The target was a DUF2188 domain-containing protein from Wolbachia pipientis, and the sequence used may represent a single domain of it. The binding site lay largely on strands, which presented F18, H20, K33 and H70, and on neighboring loops carrying I35, K68, K79 and F80.

Target sequence: MTMQRRSTQRQSGEGKVFIHVTPSKNDSKWHVKEIGSKDEPRVYDTKEQAVKEAERDAREKSAREDVKSHVVIHDEHGKFEVVENFESH

Starting design: PSKKERLLAQAEELLKIKDYYSPREFARRVKRIAGKVRDEFEEGSERYDFLDDILNADVSDEDIRLHALAALELAEMILKKALQ

This is the structural model for those sequences.
């Protein structure tokens, strides 16, 4: 099984997707940003909306790309609050 | 104090002085501490895998401080829970 595990993983950057949900201090909006992505953060009116969208993205990415995804949720002060994990299967 | 207690103190101290460092210097110090925290747990365990995943993420320059701070706070939370 060890060889099977090695053969199904890429050599580096094996599907470790991190999506952060953070507050914007200036306008009370909430940003969803995938770490390492060149895309601009997506902006939502509320934390709840941003979290729901981040969860959807993580779930879809995990299923589509066969990777683990993590949603890192920050509180209104920008401090780490909780992480949600999404498995590829 | 135990190894986990020493690591918790180091994590808390780094959190207090995080703004002293540039994002890259902060991330480097976080990786050292959180890696040692990861190694306190069995390879393949949930806590080991969480820390390993967050430490090995490919992080762009603009996200370095944000991601490193989350990693350090996660490591701190894991240590506190293990010391209960």
């Amino acid at each position: 099984m060890t060889m099977q595990r090695r053969s199904t993983q890429r050599q580096s950057g094996e599907g470790k997707v991190f999506i952060h949900v953070t507050p914007s201090k200036n306008d009370s909006k909430w940003h969803v940003k995938e770490i390492g992505s060149k895309d601009e953060p997506r902006v939502y009116d509320t934390k709840e909306q941003a979290v729901k969208e981040a969860e959807r993205d993580a779930r879809e990415k995990s299923a589509r790309e066969d990777v683990k995804s993590h949603v890192v949720i920050h509180d209104e002060h920008g401090k780490f609050e909780v992480v949600e994990n999404f498995e590829s299967h | 104090p135990s190894k986990k207690e020493r690591l918790l103190a180091q994590a808390e101290e780094l959190l207090k002085i995080k703004d002293y460092y540039s994002p890259r210097e902060f991330a480097r110090r976080v990786k050292r501490i959180a890696g040692k925290v990861r190694d306190e747990f069995e390879e393949g365990s949930e806590r080991y895998d969480f820390l390993d995943d967050i430490l090995n993420a490919d992080v762009s320059d603009e996200d370095i401080r944000l991601h490193a701070l989350a990693a350090l706070e996660l490591a701190e939370m894991i240590l506190k829970k293990a010391l209960q």

That design was an 84-residue minibinder, which met the target through its third and fourth helices and the loop between them. Each round made one or more swaps in the current lead, the best design up to that point. All structures and outcomes here come from computed predictions of the interface, and no affinity was measured.

## Round 1: E73→Y

The binder's E73, on helix 4, formed a salt bridge with the target's K79, hydrogen-bonded to the backbone of F80 and rested against that residue. With tyrosine in its place, the design was predicted to bind about as well as before. Y73 lay against K79 and F80 without either polar bond, so its broad ring may have made up for their loss. The starting design remained the current lead.

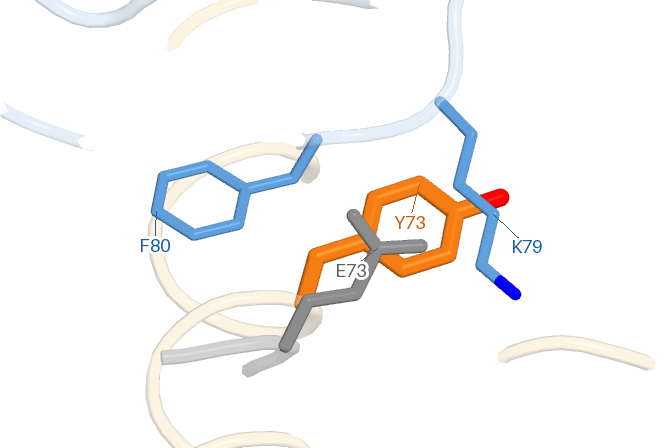
E73→Y beside the target's K79 and F80, with the old side chain in gray, the new one in orange and target residues in blue. Dashes in these pictures mark polar contacts in a single prediction; the text goes by what most predictions agree on, which may be fewer bonds.

## Round 2: E43→K/D58→I

Both swaps fell in binder loops, where E43 had no lasting contact with the target and D58 only grazed its I35 and G36. Together they were expected to leave affinity essentially unchanged, and neither was kept. K43 stayed clear and I58 merely brushed I35, although the binder's E73 now leaned on the target's K79. Both positions were probably too peripheral for their charges to matter much.

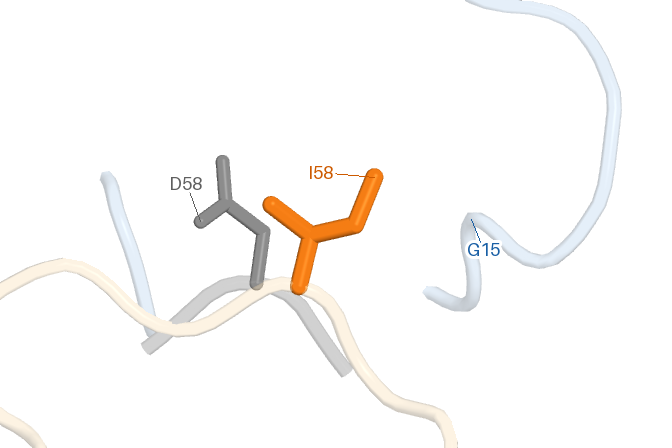
D58→I, shown with the target's G15.

## Round 3: V59→E/L66→F

The binder's V59, in the loop before helix 4, sat against the target's I35, while L66 on that helix met the target's H20. The double variant was predicted to bind worse and was dropped. It could not be placed on the target with confidence. A charge beside the hydrophobic I35 or a bulky ring beside H20 might have been responsible, but this round could not separate them.

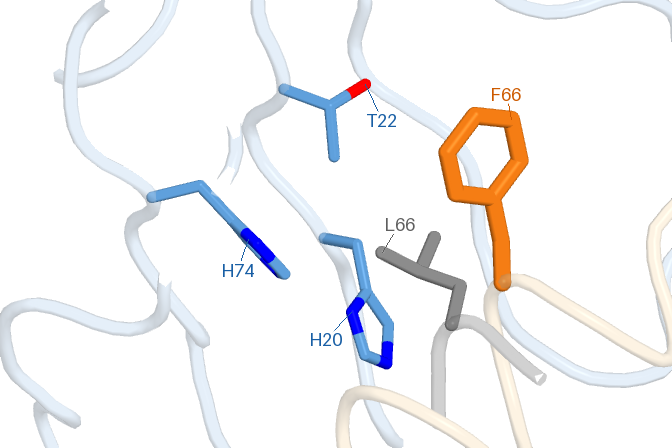
L66→F near the target's H20, T22 and H74.

## Round 4: E62→D

On helix 4, the binder's E62 made a salt bridge with the target's K33. Shortening it to aspartate gave an equally good predicted binder, so the current lead stood. D62 kept the charge but no longer reached the target consistently. The bridge therefore seemed dispensable, perhaps because the binder's D63 also paired with K33.

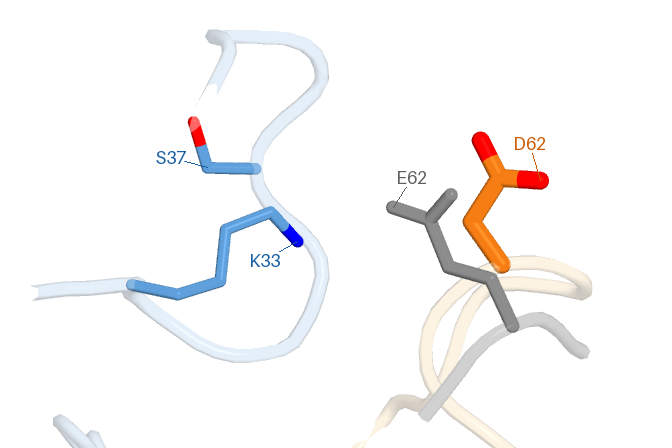
E62→D with the target's K33 and S37.

## Round 5: L66→Y

Here the binder's L66, which nestled against the target's H20, was changed alone. Tyrosine was expected to reduce affinity, and leucine stayed. No dependable bound arrangement emerged, leaving no new contacts to examine. A large, rigid ring may have fitted this spot less well than leucine's compact, branched side chain.

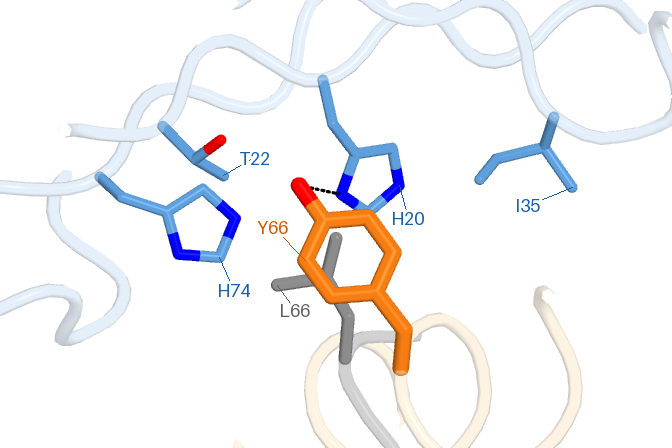
L66→Y among the target's H20, T22, I35 and H74.

## Round 6: L66→Q

Glutamine offered a flexible, polar alternative to the binder's leucine at the target's H20. This design was a poorer predicted binder and was set aside. Its position on the target was again uncertain. Since glutamine is close to leucine in size, bulk alone could not account for the results at 66, which suggested a need for both modest size and nonpolar character.

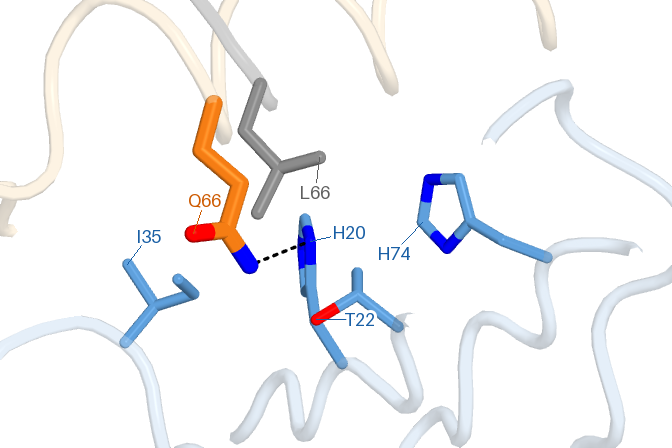
L66→Q with the target's H20, T22, I35 and H74.

## Round 7: S60→N

The binder's S60, in the loop between helices 3 and 4, made only glancing contact with the target's G36. The asparagine variant was predicted to bind more tightly and became the current lead.

N60 settled against G36 and hydrogen-bonded to the backbone of the target's S37. Elsewhere, the binder's F50 gained contact with the target's F18 and H70. Asparagine reaches farther than serine, and its amide can both donate and accept hydrogen bonds, which probably suited the backbone of this target loop.

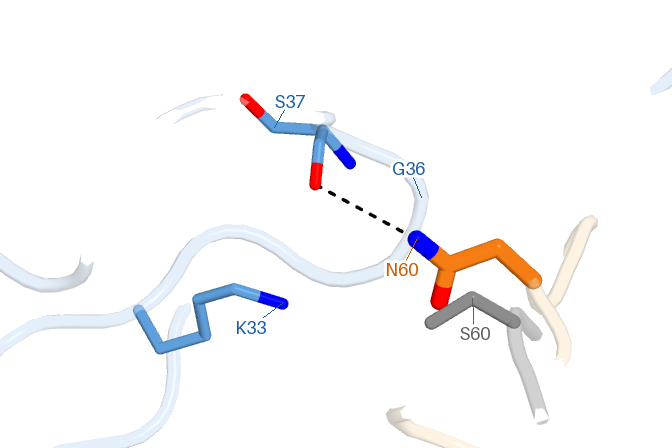
S60→N next to the target's K33, G36 and S37.

## Round 8: H67→F

On helix 4, the binder's H67 lay against the target's F18 and hydrogen-bonded to its H20. Phenylalanine made the design a poorer predicted binder and was not retained. F67 touched F18 and I35 but had no way to bond to H20, and the binder's F50 slipped away from F18. Histidine's value probably came from combining a flat ring with nitrogens that can form hydrogen bonds.

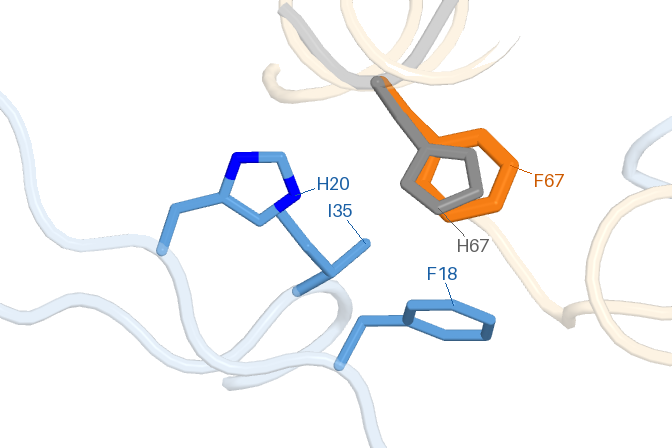
H67→F among the target's F18, H20 and I35.

## Round 9: K3→R

The binder's K3, on helix 1, had no persistent contact with the target. Predicted affinity stayed level with arginine there, and the swap was not adopted. R3 did not engage the target either, as might be expected of a conservative change outside the interface. The binder's L66 picked up the target's T22, with no evident benefit.

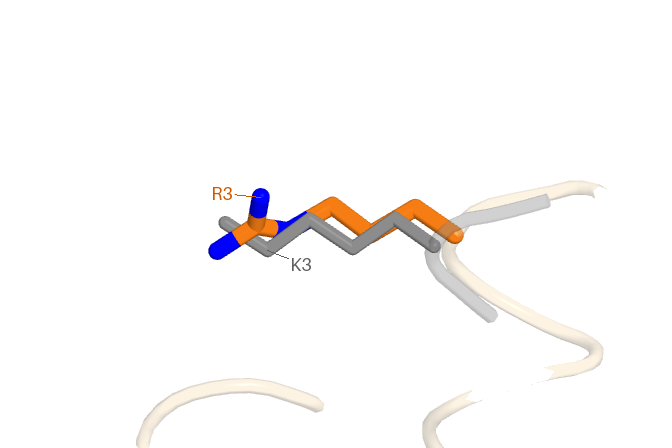
K3→R, with no target residue close enough to be drawn.

## Round 10: Y48→A

Y48 belonged to the binder's helix 3 but made no sustained contact with the target. Trimmed to alanine, the design was predicted to bind much as the current lead did, and it was not carried forward. A48 also stayed off the target. The binder's F50 lost touch with the target's F18, hinting that this contact counted for little and was not the main loss in round 8.

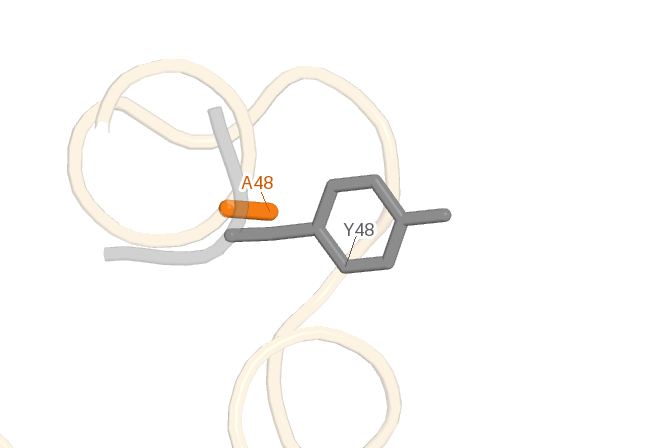
Y48→A, with no target residue near enough to appear.

## Round 11: D53→M

The binder's D53, on helix 3, formed salt bridges with the target's K16 and K68 and a hydrogen bond with H70, while fitting closely against K16 and H70. With methionine there, the design was predicted to bind far more weakly and was discarded. The prediction did not settle on a reliable complex. A neutral, nonpolar side chain presumably left the lysines without their countercharge and the histidine without its partner.

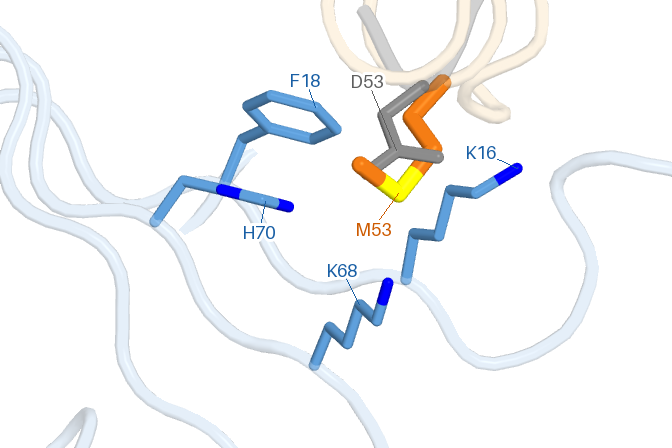
D53→M with the target's K16, F18, K68 and H70.

## Round 12: D53→S/E73→L

This pair replaced the binder's D53, with its bonds to the target's K16, K68 and H70, and E73, which touched the target's F80 and bonded to its backbone. The combination was expected to reduce affinity sharply, and the current lead was unchanged. No trustworthy binding mode was found. Serine cannot form salt bridges and leucine's side chain cannot form hydrogen bonds, so either swap, or both, could have done the damage.

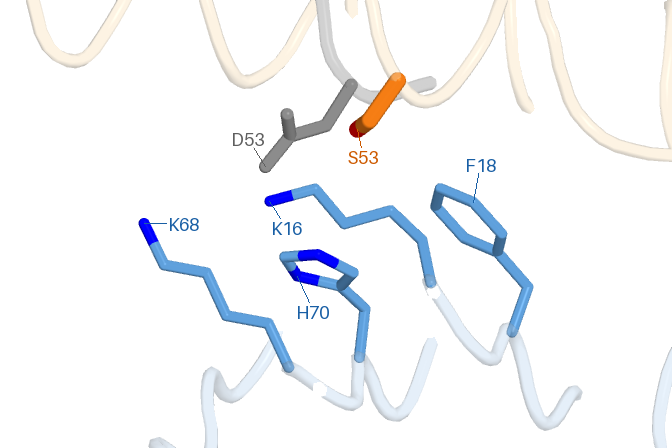
D53→S near the target's K16, F18, K68 and H70.

## Round 13: D53→W

Tryptophan next took the place of the binder's aspartate amid the target's K16, K68 and H70. The variant was predicted to bind worse, so D53 was kept.

W53 spread across the target's G15, F18, K68 and H70, but the salt bridges and the hydrogen bond were gone. The binder's L66 gained the target's T22, while its D63 lost a hydrogen bond to the backbone of the target's G36. The large ring may have softened the loss compared with methionine, yet it apparently could not replace the charge.

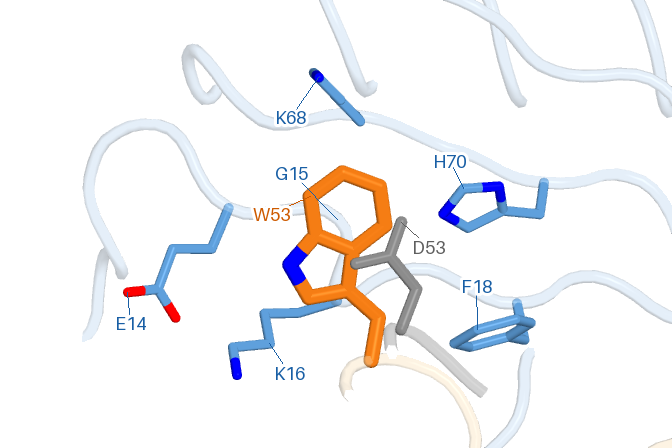
D53→W surrounded by the target's E14, G15, K16, F18, K68 and H70.

## Round 14: E46→R/I54→M

Both positions lay on the binder's helix 3, where E46 had no regular contact with the target and I54 pressed against its F18. The pair was expected to enhance affinity, and this design took over as the current lead, with N60 still in place.

R46 remained out of contact, M54 still met F18, and the binder's F50 lost its contacts with the target's F18 and H70. These changes did not explain the gain. Flexible methionine may have fitted the ring better, or the charge reversal may have acted indirectly, but neither swap was tested alone.

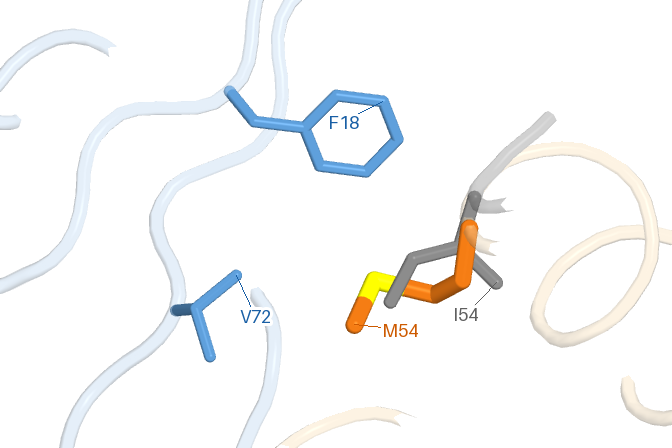
I54→M with the target's F18 and V72.

## Round 15: E73→I

In the current lead, the binder's E73 lay along the target's K79 and F80, with a salt bridge to the former and a hydrogen bond to the backbone of the latter. Isoleucine produced a much poorer predicted binder and was rejected.

I73 retained only the contact with F80, and the binder's D53 no longer rested against the target's H70. Tyrosine had given up the same polar bonds without penalty in round 1, though in an earlier design. Isoleucine may have lacked the surface to compensate.

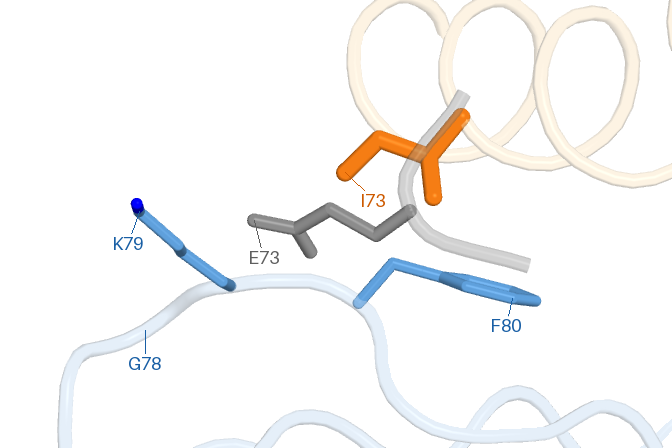
E73→I beside the target's G78, K79 and F80.

## Round 16: D53→A/H67→R

The binder's D53 bonded to the target's K16, K68 and H70, while its H67 touched the target's F18 and bonded to H20. With both replaced, the design was predicted to bind far worse and went no further. Its placement on the target was too uncertain to read contacts from. Earlier swaps at each position had been unfavorable, so both may have contributed, but their shares could not be told apart.

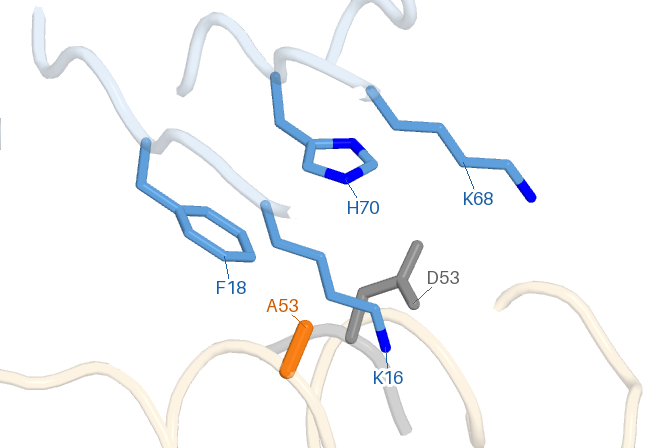
D53→A with the target's K16, F18, K68 and H70.

## Round 17: E73→M

Methionine, similar in length to glutamate but uncharged, replaced the binder's E73 where it bonded to the target's K79 and the backbone of F80. A large reduction in affinity was expected, and glutamate stayed.

M73 touched both K79 and F80 without bonding to either, and the binder's L66 gained the target's T22. Simply reaching those neighbors thus seemed insufficient. Tyrosine's earlier tolerance might have reflected its aromatic ring or the different design around it.

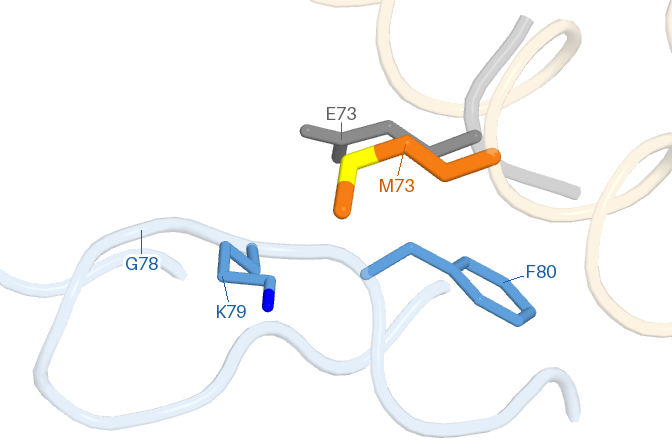
E73→M next to the target's G78, K79 and F80.

## Round 18: D53→L

Leucine resembles aspartate in shape, so this swap mainly removed the polar group linking the binder's D53 to the target's K16, K68 and H70. The variant was predicted to bind more weakly and was not kept. L53 touched only K16. As with every other replacement here, loss of the carboxylate was the likely cause, although it was unclear why leucine cost less than methionine.

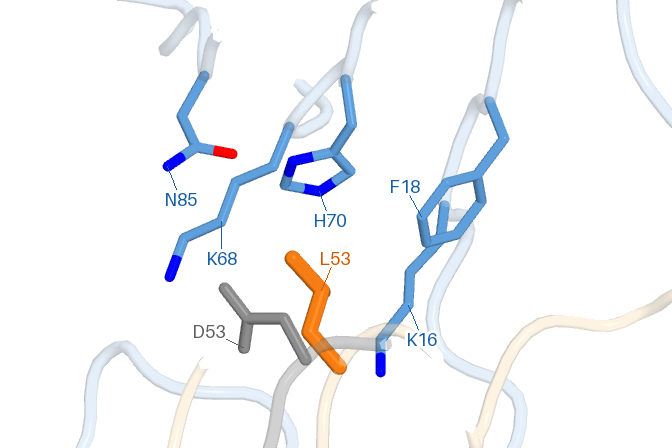
D53→L among the target's K16, F18, K68, H70 and N85.

## Round 19: L74→Y

The binder's L74, on helix 4, rested on the target's F80. With tyrosine there, the design was predicted to bind far better and became the current lead.

Y74 kept the contact with F80. The binder's F50 left the target's N85 and met H70 and F80, while its L66 reached the target's T22. The new ring may have matched F80 better than leucine did and helped gather F50 into an aromatic cluster.

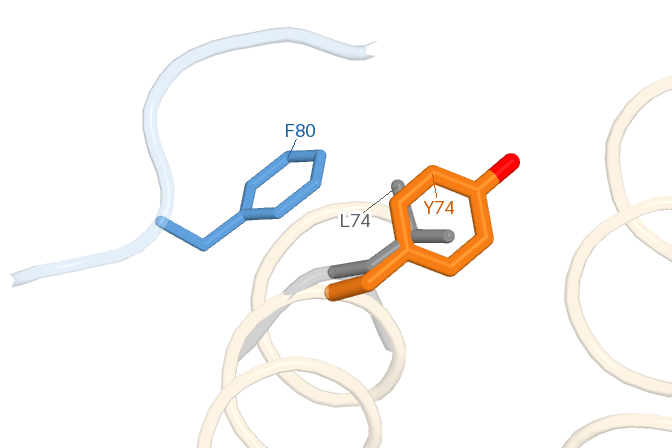
L74→Y against the target's F80.

## The resulting design

The design from round 19 was the best overall, carrying E46→R/I54→M/S60→N/L74→Y. It was predicted to bind far more tightly than the starting design, and its interface was modelled with confidence.

Final design: PSKKERLLAQAEELLKIKDYYSPREFARRVKRIAGKVRDEFEEGSRRYDFLDDMLNADVNDEDIRLHALAALEYAEMILKKALQ

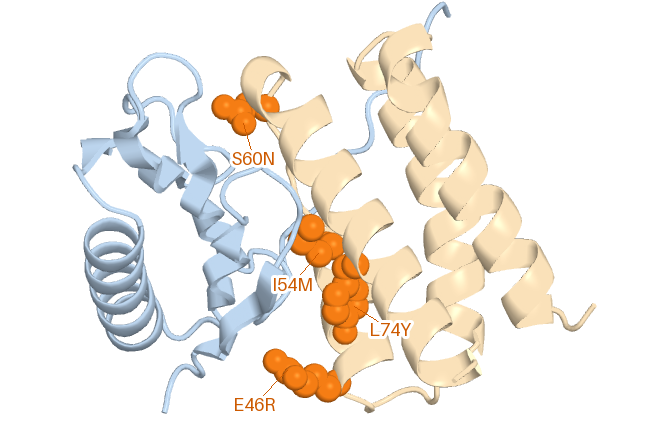
The whole final complex, with the target in pale blue, the binder in pale orange and the side chains that differ from the start as orange spheres.

## What this target wants from a binder

The predictions favored nonpolar side chains around the target's two site phenylalanines. In the final design, the binder's F50, Y74 and M77 gathered at the target's F80, with F50 also covering H70, V72 and V83, and tyrosine was strongly preferred to leucine at 74. The binder's M54, A57 and H67 met the target's F18, although M54 was favored only in combination with R46. Nearby, the binder's V59 lay on the target's I35, and its compact L66 fitted against H20 and T22.

Around this core, the predictions favored well-placed polar groups on the binder: aspartate at 53 for the target's K16, K68 and H70, histidine at 67 for H20, asparagine at 60 for the backbone of G36 and S37, and glutamate at 73 for the backbone of F80 beside K79. The binder's D63 paired with the target's K33 but was never varied.

They argued against removing the charge at binder position 53, putting isoleucine or methionine at 73, using tyrosine or glutamine at 66, and trading histidine for phenylalanine at 67. The swaps tried at 3, 43, 48, 58 and 62 made little predicted difference.